Interviewer: The target is an archaeal radical SAM domain protein: MWNLRPDAIAVWKNPVVRERLSWYYKVMNDDMPAKFIICKKIHVDYDKDADLKELWKIHDEKSKVFNEFLEAVKDGKIDIEKIPDASPNFLDLKVDIAYRILESCEFCERKCGVNRAKGEVGVCGVKWPNVHSYFHHYGEEAPLVPSGTIFYGGCNFKCVFCQNHDISQEYPNDGEVVDAKKLASIQEELRLTGARNINHVGGDPTPNLHVILESFKYLNVNVPQLWNSNMYCSVETMKLLREVIDIWLPDLKYGNDRCAERLSLVKNYWSVVTRNIKWAHDWSDIIIRHLVLPNHLECCTKPVLKWIAENCPRALVNIMEQYRPLFKVLKYPEKYKDIARRPTIEEMEEAYKYARDLGIVYEPVS

The starting minibinder is: SEFEEFFRRMKEYLDLFREFYEDVGRDGEEYPSYRFEFDGRVYRFFTKSAVRAFYEDLADFFERYYR

Folding the sequences together gives this model.
Amino acid sequence: MWNLRPDAIAVWKNPVVRERLSWYYKVMNDDMPAKFIICKKIHVDYDKDADLKELWKIHDEKSKVFNEFLEAVKDGKIDIEKIPDASPNFLDLKVDIAYRILESCEFCERKCGVNRAKGEVGVCGVKWPNVHSYFHHYGEEAPLVPSGTIFYGGCNFKCVFCQNHDISQEYPNDGEVVDAKKLASIQEELRLTGARNINHVGGDPTPNLHVILESFKYLNVNVPQLWNSNMYCSVETMKLLREVIDIWLPDLKYGNDRCAERLSLVKNYWSVVTRNIKWAHDWSDIIIRHLVLPNHLECCTKPVLKWIAENCPRALVNIMEQYRPLFKVLKYPEKYKDIARRPTIEEMEEAYKYARDLGIVYEPVS
Amino acid sequence: SEFEEFFRRMKEYLDLFREFYEDVGRDGEEYPSYRFEFDGRVYRFFTKSAVRAFYEDLADFFERYYR
């Protein structure tokens, strides 16, 4: 199977890739512990029934402790394998906060406020966390292959062109319902059969934050955790993910709110998604995906690439040519006439040239 | 080649999975052969939507890397 993607081996000879994805590289090779493992070593005394404001105060204090611990691990001053798990620990706190938020859901910036602990459904369509498939994905960016990919049902976006529209929008609950132990066993199986990472995706992983975090309590293998998301996460979700995600794979789809509102039915896109991508970039290793839409170079691709160059200089960028008119675009081609075709060769070359002129590193991951 | 054997076996599995799923439906029966294995790697599908999406991904992968 490795000879199906020889670039997945060769990419690590590129010194820029090696530098910018250095933490991920070490975790995938078992030279460093995944961040969720470090969380389990940090003791946290708290009352799980305390006011949520108090739990967040404790969380934010322990984030600083985590950062000190992480630097000590990177410097070789701590052998994490020789430290027993604490009880209660920082992961336990994160899980308890997530289940509290779930009772009036604010995992993403739609902030639907529905009680998902009781099976109420918000915009994302998810009643209970469920998985439609999982496998070793060979189609991802070269540093990530083979990716241990888990496809969750449901998505907080309503992209009119979604390639996974039946999983994300039409049948979000048709998958296998998972609890934390089942989801941990899936991750273990993927890793032990050769995955380089656990790739949380689907529709979008964000509706399943609580069960994903809880699964780490039962996960007994070292594996990088990859967040593959549209990044329309709340501040609260980003804070919970900060200390458990080893590498981010965000989408930056649009250069303005008007396009995002029309094509994905979300408001305040630019401010929310750029906030979260900037944070992910500052915290962790990152590959940013930008899907080039036809007729959207001036309004989306160029503003996106400019923003990345100015704000995310350590990022690798996948400038994606794979767009195809699908789903609502096929059903209503006159309404979506601007995107009712693939980008042209000329449009793609214009995007690549703009990226090169900005000094963006895209070739190893595009 | 190993690649051609993978594609052949995967296609056979996905066709059988889709046929079984249509026959049994979603009325709660466990389908014990939801698991495809090749070269020590595992592939699991729980819905026909996931199977269809994977066929599209597999075709795109072939076009990009093995044409």

All structures and binding outcomes here are computed predictions, not measurements.

What does F38L+F46H+F61H do to the binder?

Designer: The modelled interaction gets much weaker, and no reliable bound arrangement emerges. In the starting binder, loop residue F46 lies against target V131, H132, Y134 and E176, sharing a backbone hydrogen bond with H132. F61, in the second helix, meets target L4 and R5, while F38, in the first strand, has no consistent partner. Smaller, polar histidines may replace that packing poorly, though the individual effects cannot be separated. The start remains the working design.

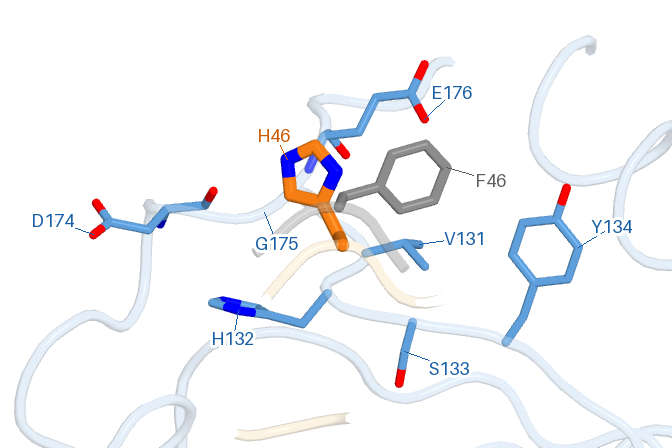
F46H, with the old side chain gray, the new one orange, and target V131, H132, S133, Y134, D174, G175 and E176 blue. Throughout, dashed lines are the polar contacts of just the one model drawn; some don't hold up in repeat predictions, and the text doesn't count them.

Interviewer: What about E2D+T47W+Y66M?

Designer: It brings a large predicted loss and is dropped. Binder loop residue T47 hydrogen-bonds to target H132 and rests against D174, whereas the helical E2 and Y66 only graze the target. Tryptophan may be too bulky for the threonine's place, but there is no dependable complex to confirm that.

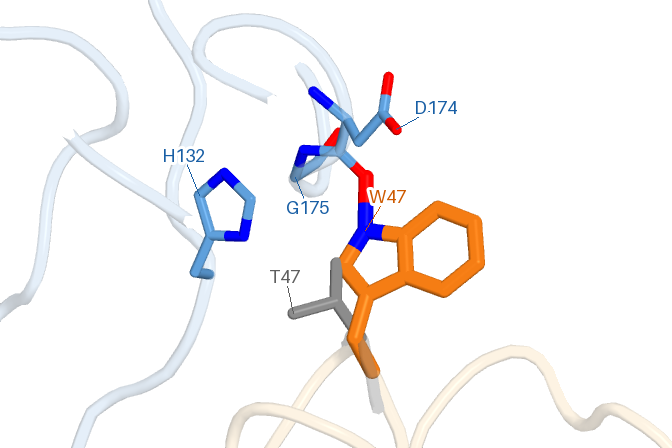
T47W beside target H132, D174 and G175.

Interviewer: How does R44V fare?

Designer: The modelled interaction gets stronger, making this the working design. In the binder's second strand, valine keeps the backbone hydrogen bond and packing with target Y134, although arginine's additional hydrogen bond goes. Binder T47 and S49 also lose packing, so the contacts alone don't explain the gain. Valine's preference for strands may steady the backbone pairing.

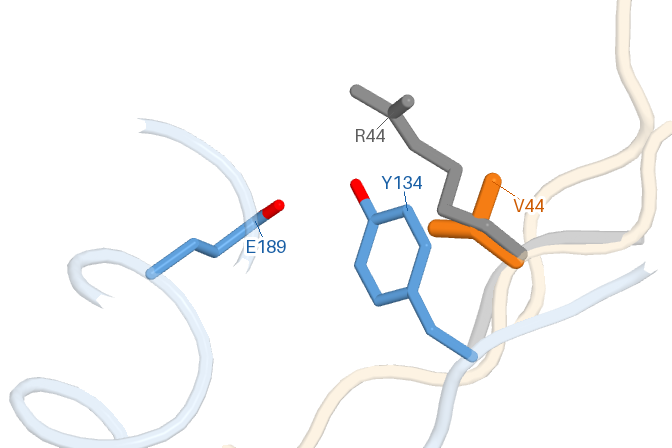
R44V with target Y134 and E189.

Interviewer: And V44E at the same position?

Designer: That is computed to be unfavorable, so valine stays. Glutamate keeps the same contacts with target Y134, and binder R67 even gains a salt bridge to target E321. Perhaps a compact, uncharged strand former suits this position better than either flexible, charged residue.

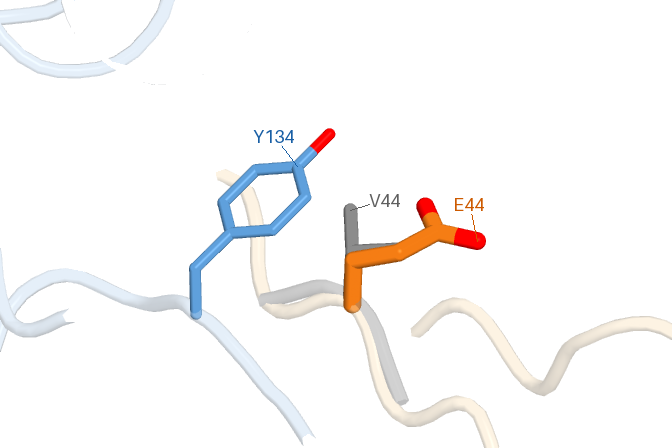
V44E next to target Y134.

Interviewer: What happens with V42E+F46N+F61S?

Designer: The predicted loss is large, and the working design stands. Binder V42, in the second strand, pairs its backbone with target H136 and touches E189, which might repel a glutamate. The other substitutions remove the F46 ring from the patch around target Y134 and the F61 ring from target R5 and G139. Any of these could contribute, and the new binder cannot be placed reliably.

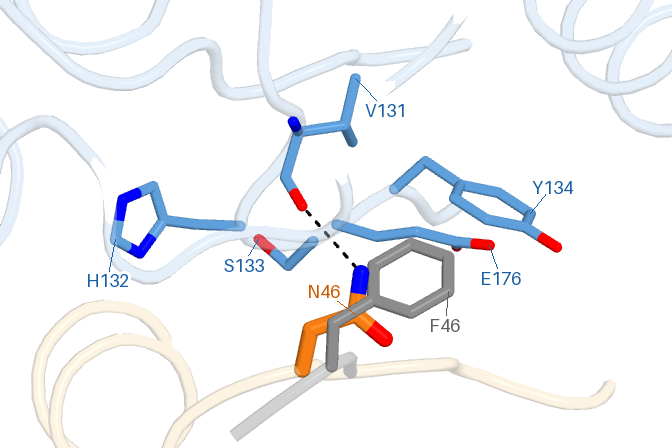
F46N among target V131, H132, S133, Y134 and E176.

Interviewer: How about R41Y+V44F+F46M?

Designer: It is computed to be strongly unfavorable, with no trustworthy complex, and is set aside. Binder R41, in the second strand, lies against target H136 and Y138 and hydrogen-bonds to the latter. Rings at positions 41 and 44 may crowd the paired strands, while methionine lacks the flat face of F46. No single cause is isolated.

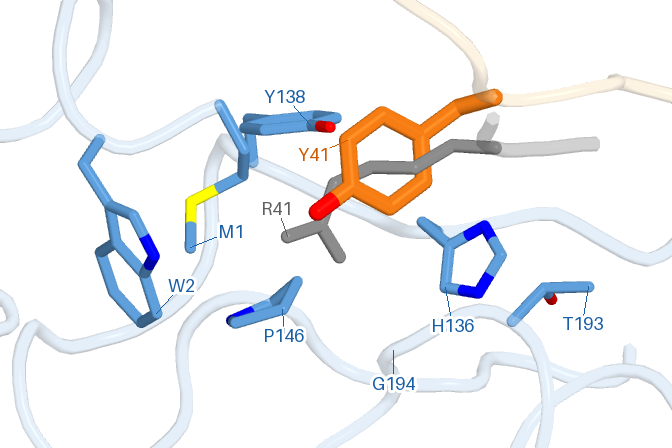
R41Y with target M1, W2, H136, Y138, P146, T193 and G194.

Interviewer: What does F6G do?

Designer: It gives a predicted gain and joins the working design. F6, in the binder's first helix, presses against target N3 and P6, whereas glycine only brushes N3 and L4. Elsewhere, binder Y43 picks up target H136, and binder R67 forms a salt bridge with target E321. Removing the ring may let the target's N-terminal segment settle more comfortably.

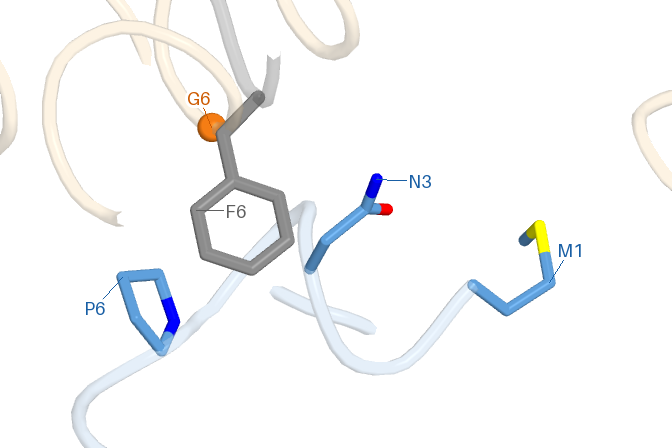
F6G near target M1, N3 and P6.

Interviewer: And Y43F+S49R?

Designer: The modelled interaction strengthens, and both carry forward. In the binder's second helix, S49 hardly reaches target D166, but arginine lies along D166 and Y171 and forms a salt bridge with D174. In the second strand, F43 keeps tyrosine's contact with target F135 but loses H136. A long, positive side chain reaching an acidic patch is a plausible explanation, although neither substitution appears alone.

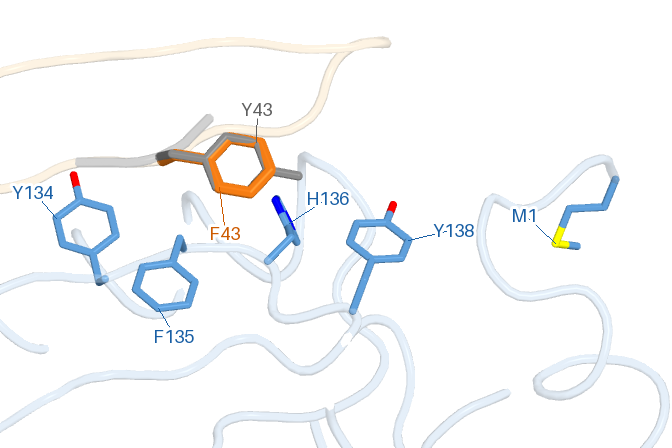
Y43F with target M1, Y134, F135, H136 and Y138.

Interviewer: What comes of G25M?

Designer: Predicted binding is essentially unchanged, so glycine stays. Neither residue makes lasting contact with the target from this position in the first helix. Binder R41 gains contact with target M1, without evident benefit.

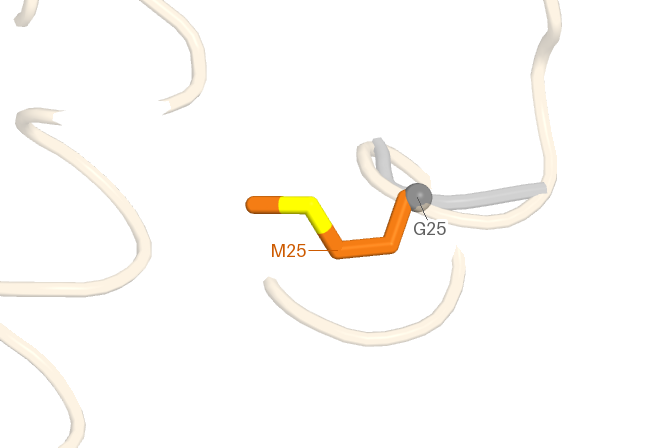
G25M, with no target residue close enough to draw.

Interviewer: How does F7R+Y13L+R67G compare?

Designer: It is computed to be favorable and becomes the working design. In the binder's first helix, position 7 has no regular partner before or after, and Y13L gives up contact with target L4, which binder R9 now meets. At the binder's tail, R67G removes the salt bridge to target E321. These contacts don't readily explain the gain, but they suggest that bridge is dispensable.

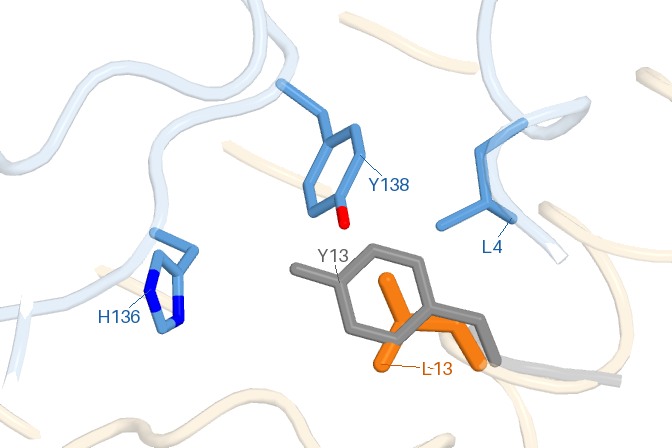
Y13L alongside target L4, H136 and Y138.

Interviewer: What about F38W+F43Y+F61S?

Designer: The modelled interaction gets weaker, so none is kept. Binder positions 38 and 43 still meet target L4 and F135, respectively. Serine at 61 touches target Y138 instead of R5 and G139. Binder R9 loses target L4 and binder R41 loses target G194, although binder Y65 gains a hydrogen bond to target R5. Losing the F61 ring may matter, but the larger residues at 38 and 43 could also shift the fit.

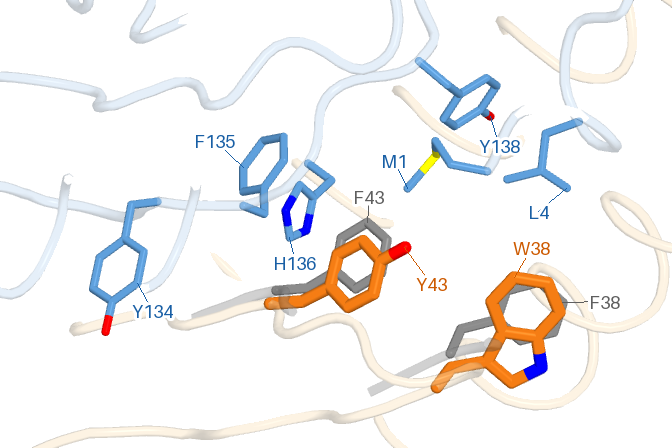
F43Y and F38W with target M1, L4, Y134, F135, H136 and Y138.

Interviewer: What is the effect of Y66I?

Designer: A predicted loss, so tyrosine remains. Near the end of the binder's second helix, Y66 hydrogen-bonds to the backbone of target L4. Isoleucine, shorter and without a hydroxyl, makes no persistent contact. Binder R64 also loses target Q322, and binder Y65 loses its hydrogen bond to target D7, suggesting that Y66 holds this helix end in place.

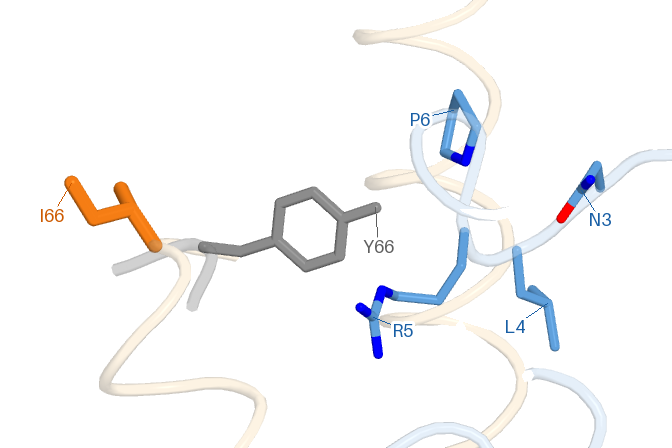
Y66I beside target N3, L4, R5 and P6.

Interviewer: And R35D?

Designer: The modelled interaction stays about level, and arginine is retained. R35, in the binder's first strand, forms a salt bridge with target E189, while aspartate has no stable partner. The bridge apparently adds little, perhaps because water competes for both charges.

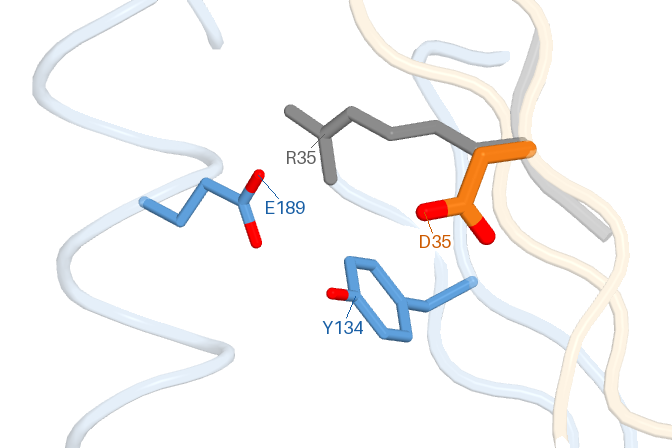
R35D with target Y134 and E189.

Interviewer: What does F54W change?

Designer: It is computed to be roughly neutral, so phenylalanine stays. From the binder's second helix, either ring rests on target F135, and tryptophan also reaches H137. Binder M10 and F43 gain contacts with target R5 and Y138, respectively. There seems to be room for a larger ring, but no reward for it.

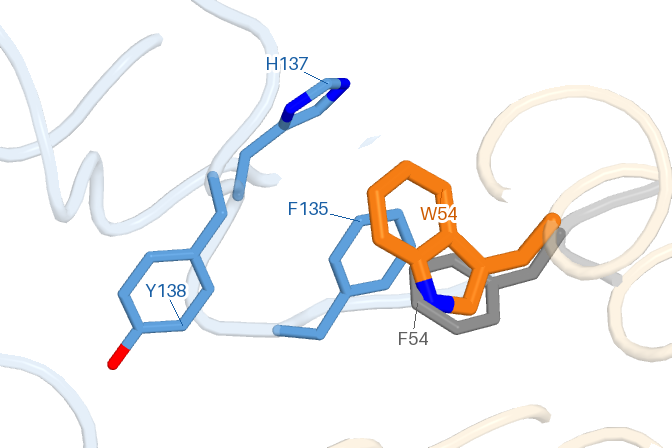
F54W near target F135, H137 and Y138.

Interviewer: How does R41K fare?

Designer: There is no appreciable predicted change, and the working design keeps arginine. Lysine preserves the packing against target H136 and the hydrogen bond to the T193 backbone, but loses the bonds to Y138 and G194. A long, positive hydrogen-bond donor may be all this position needs.

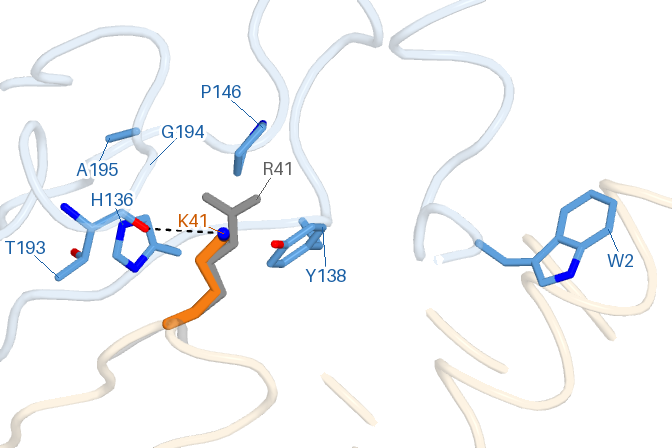
R41K among target W2, H136, Y138, P146, T193, G194 and A195.

Interviewer: Which design comes out best overall?

Designer: The one carrying F6G+F7R+Y13L+Y43F+R44V+S49R+R67G, with a confidently modelled interface and a large predicted gain over the start. Its sequence is: SEFEEGRRRMKELLDLFREFYEDVGRDGEEYPSYRFEFDGRVFVFFTKRAVRAFYEDLADFFERYYG

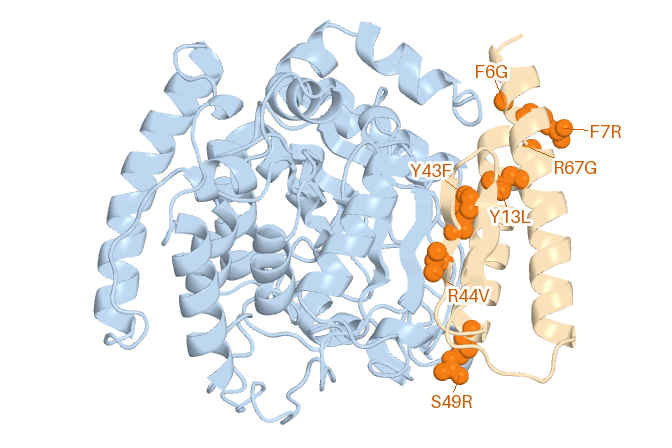
The whole final complex, with the target pale blue, the binder pale orange and side chains that differ from the start as orange spheres.

Interviewer: What does this target want from a binder?

Designer: The predictions favor backbone pairing along target H132 to H136, supplied by binder V42, V44 and F46, with valine preferred to arginine or glutamate at 44. Aromatic side chains surround that pairing: binder F43, F45 and F54 gather on target F135, F46 covers the patch around target Y134, and F61 meets target R5 and G139.

Around this core, they favor arginine or lysine at binder position 41, tyrosine at 66 to reach the target L4 backbone, and glycine over phenylalanine at 6. Arginine at 49, facing target D174, is favored together with phenylalanine at 43. The salt bridges from binder positions 35 and 67 appear optional.

The predictions argue against combinations that replace binder F46 or F61, put glutamate at 42, or put tryptophan at 47, although each of those warnings comes from designs with several substitutions at once.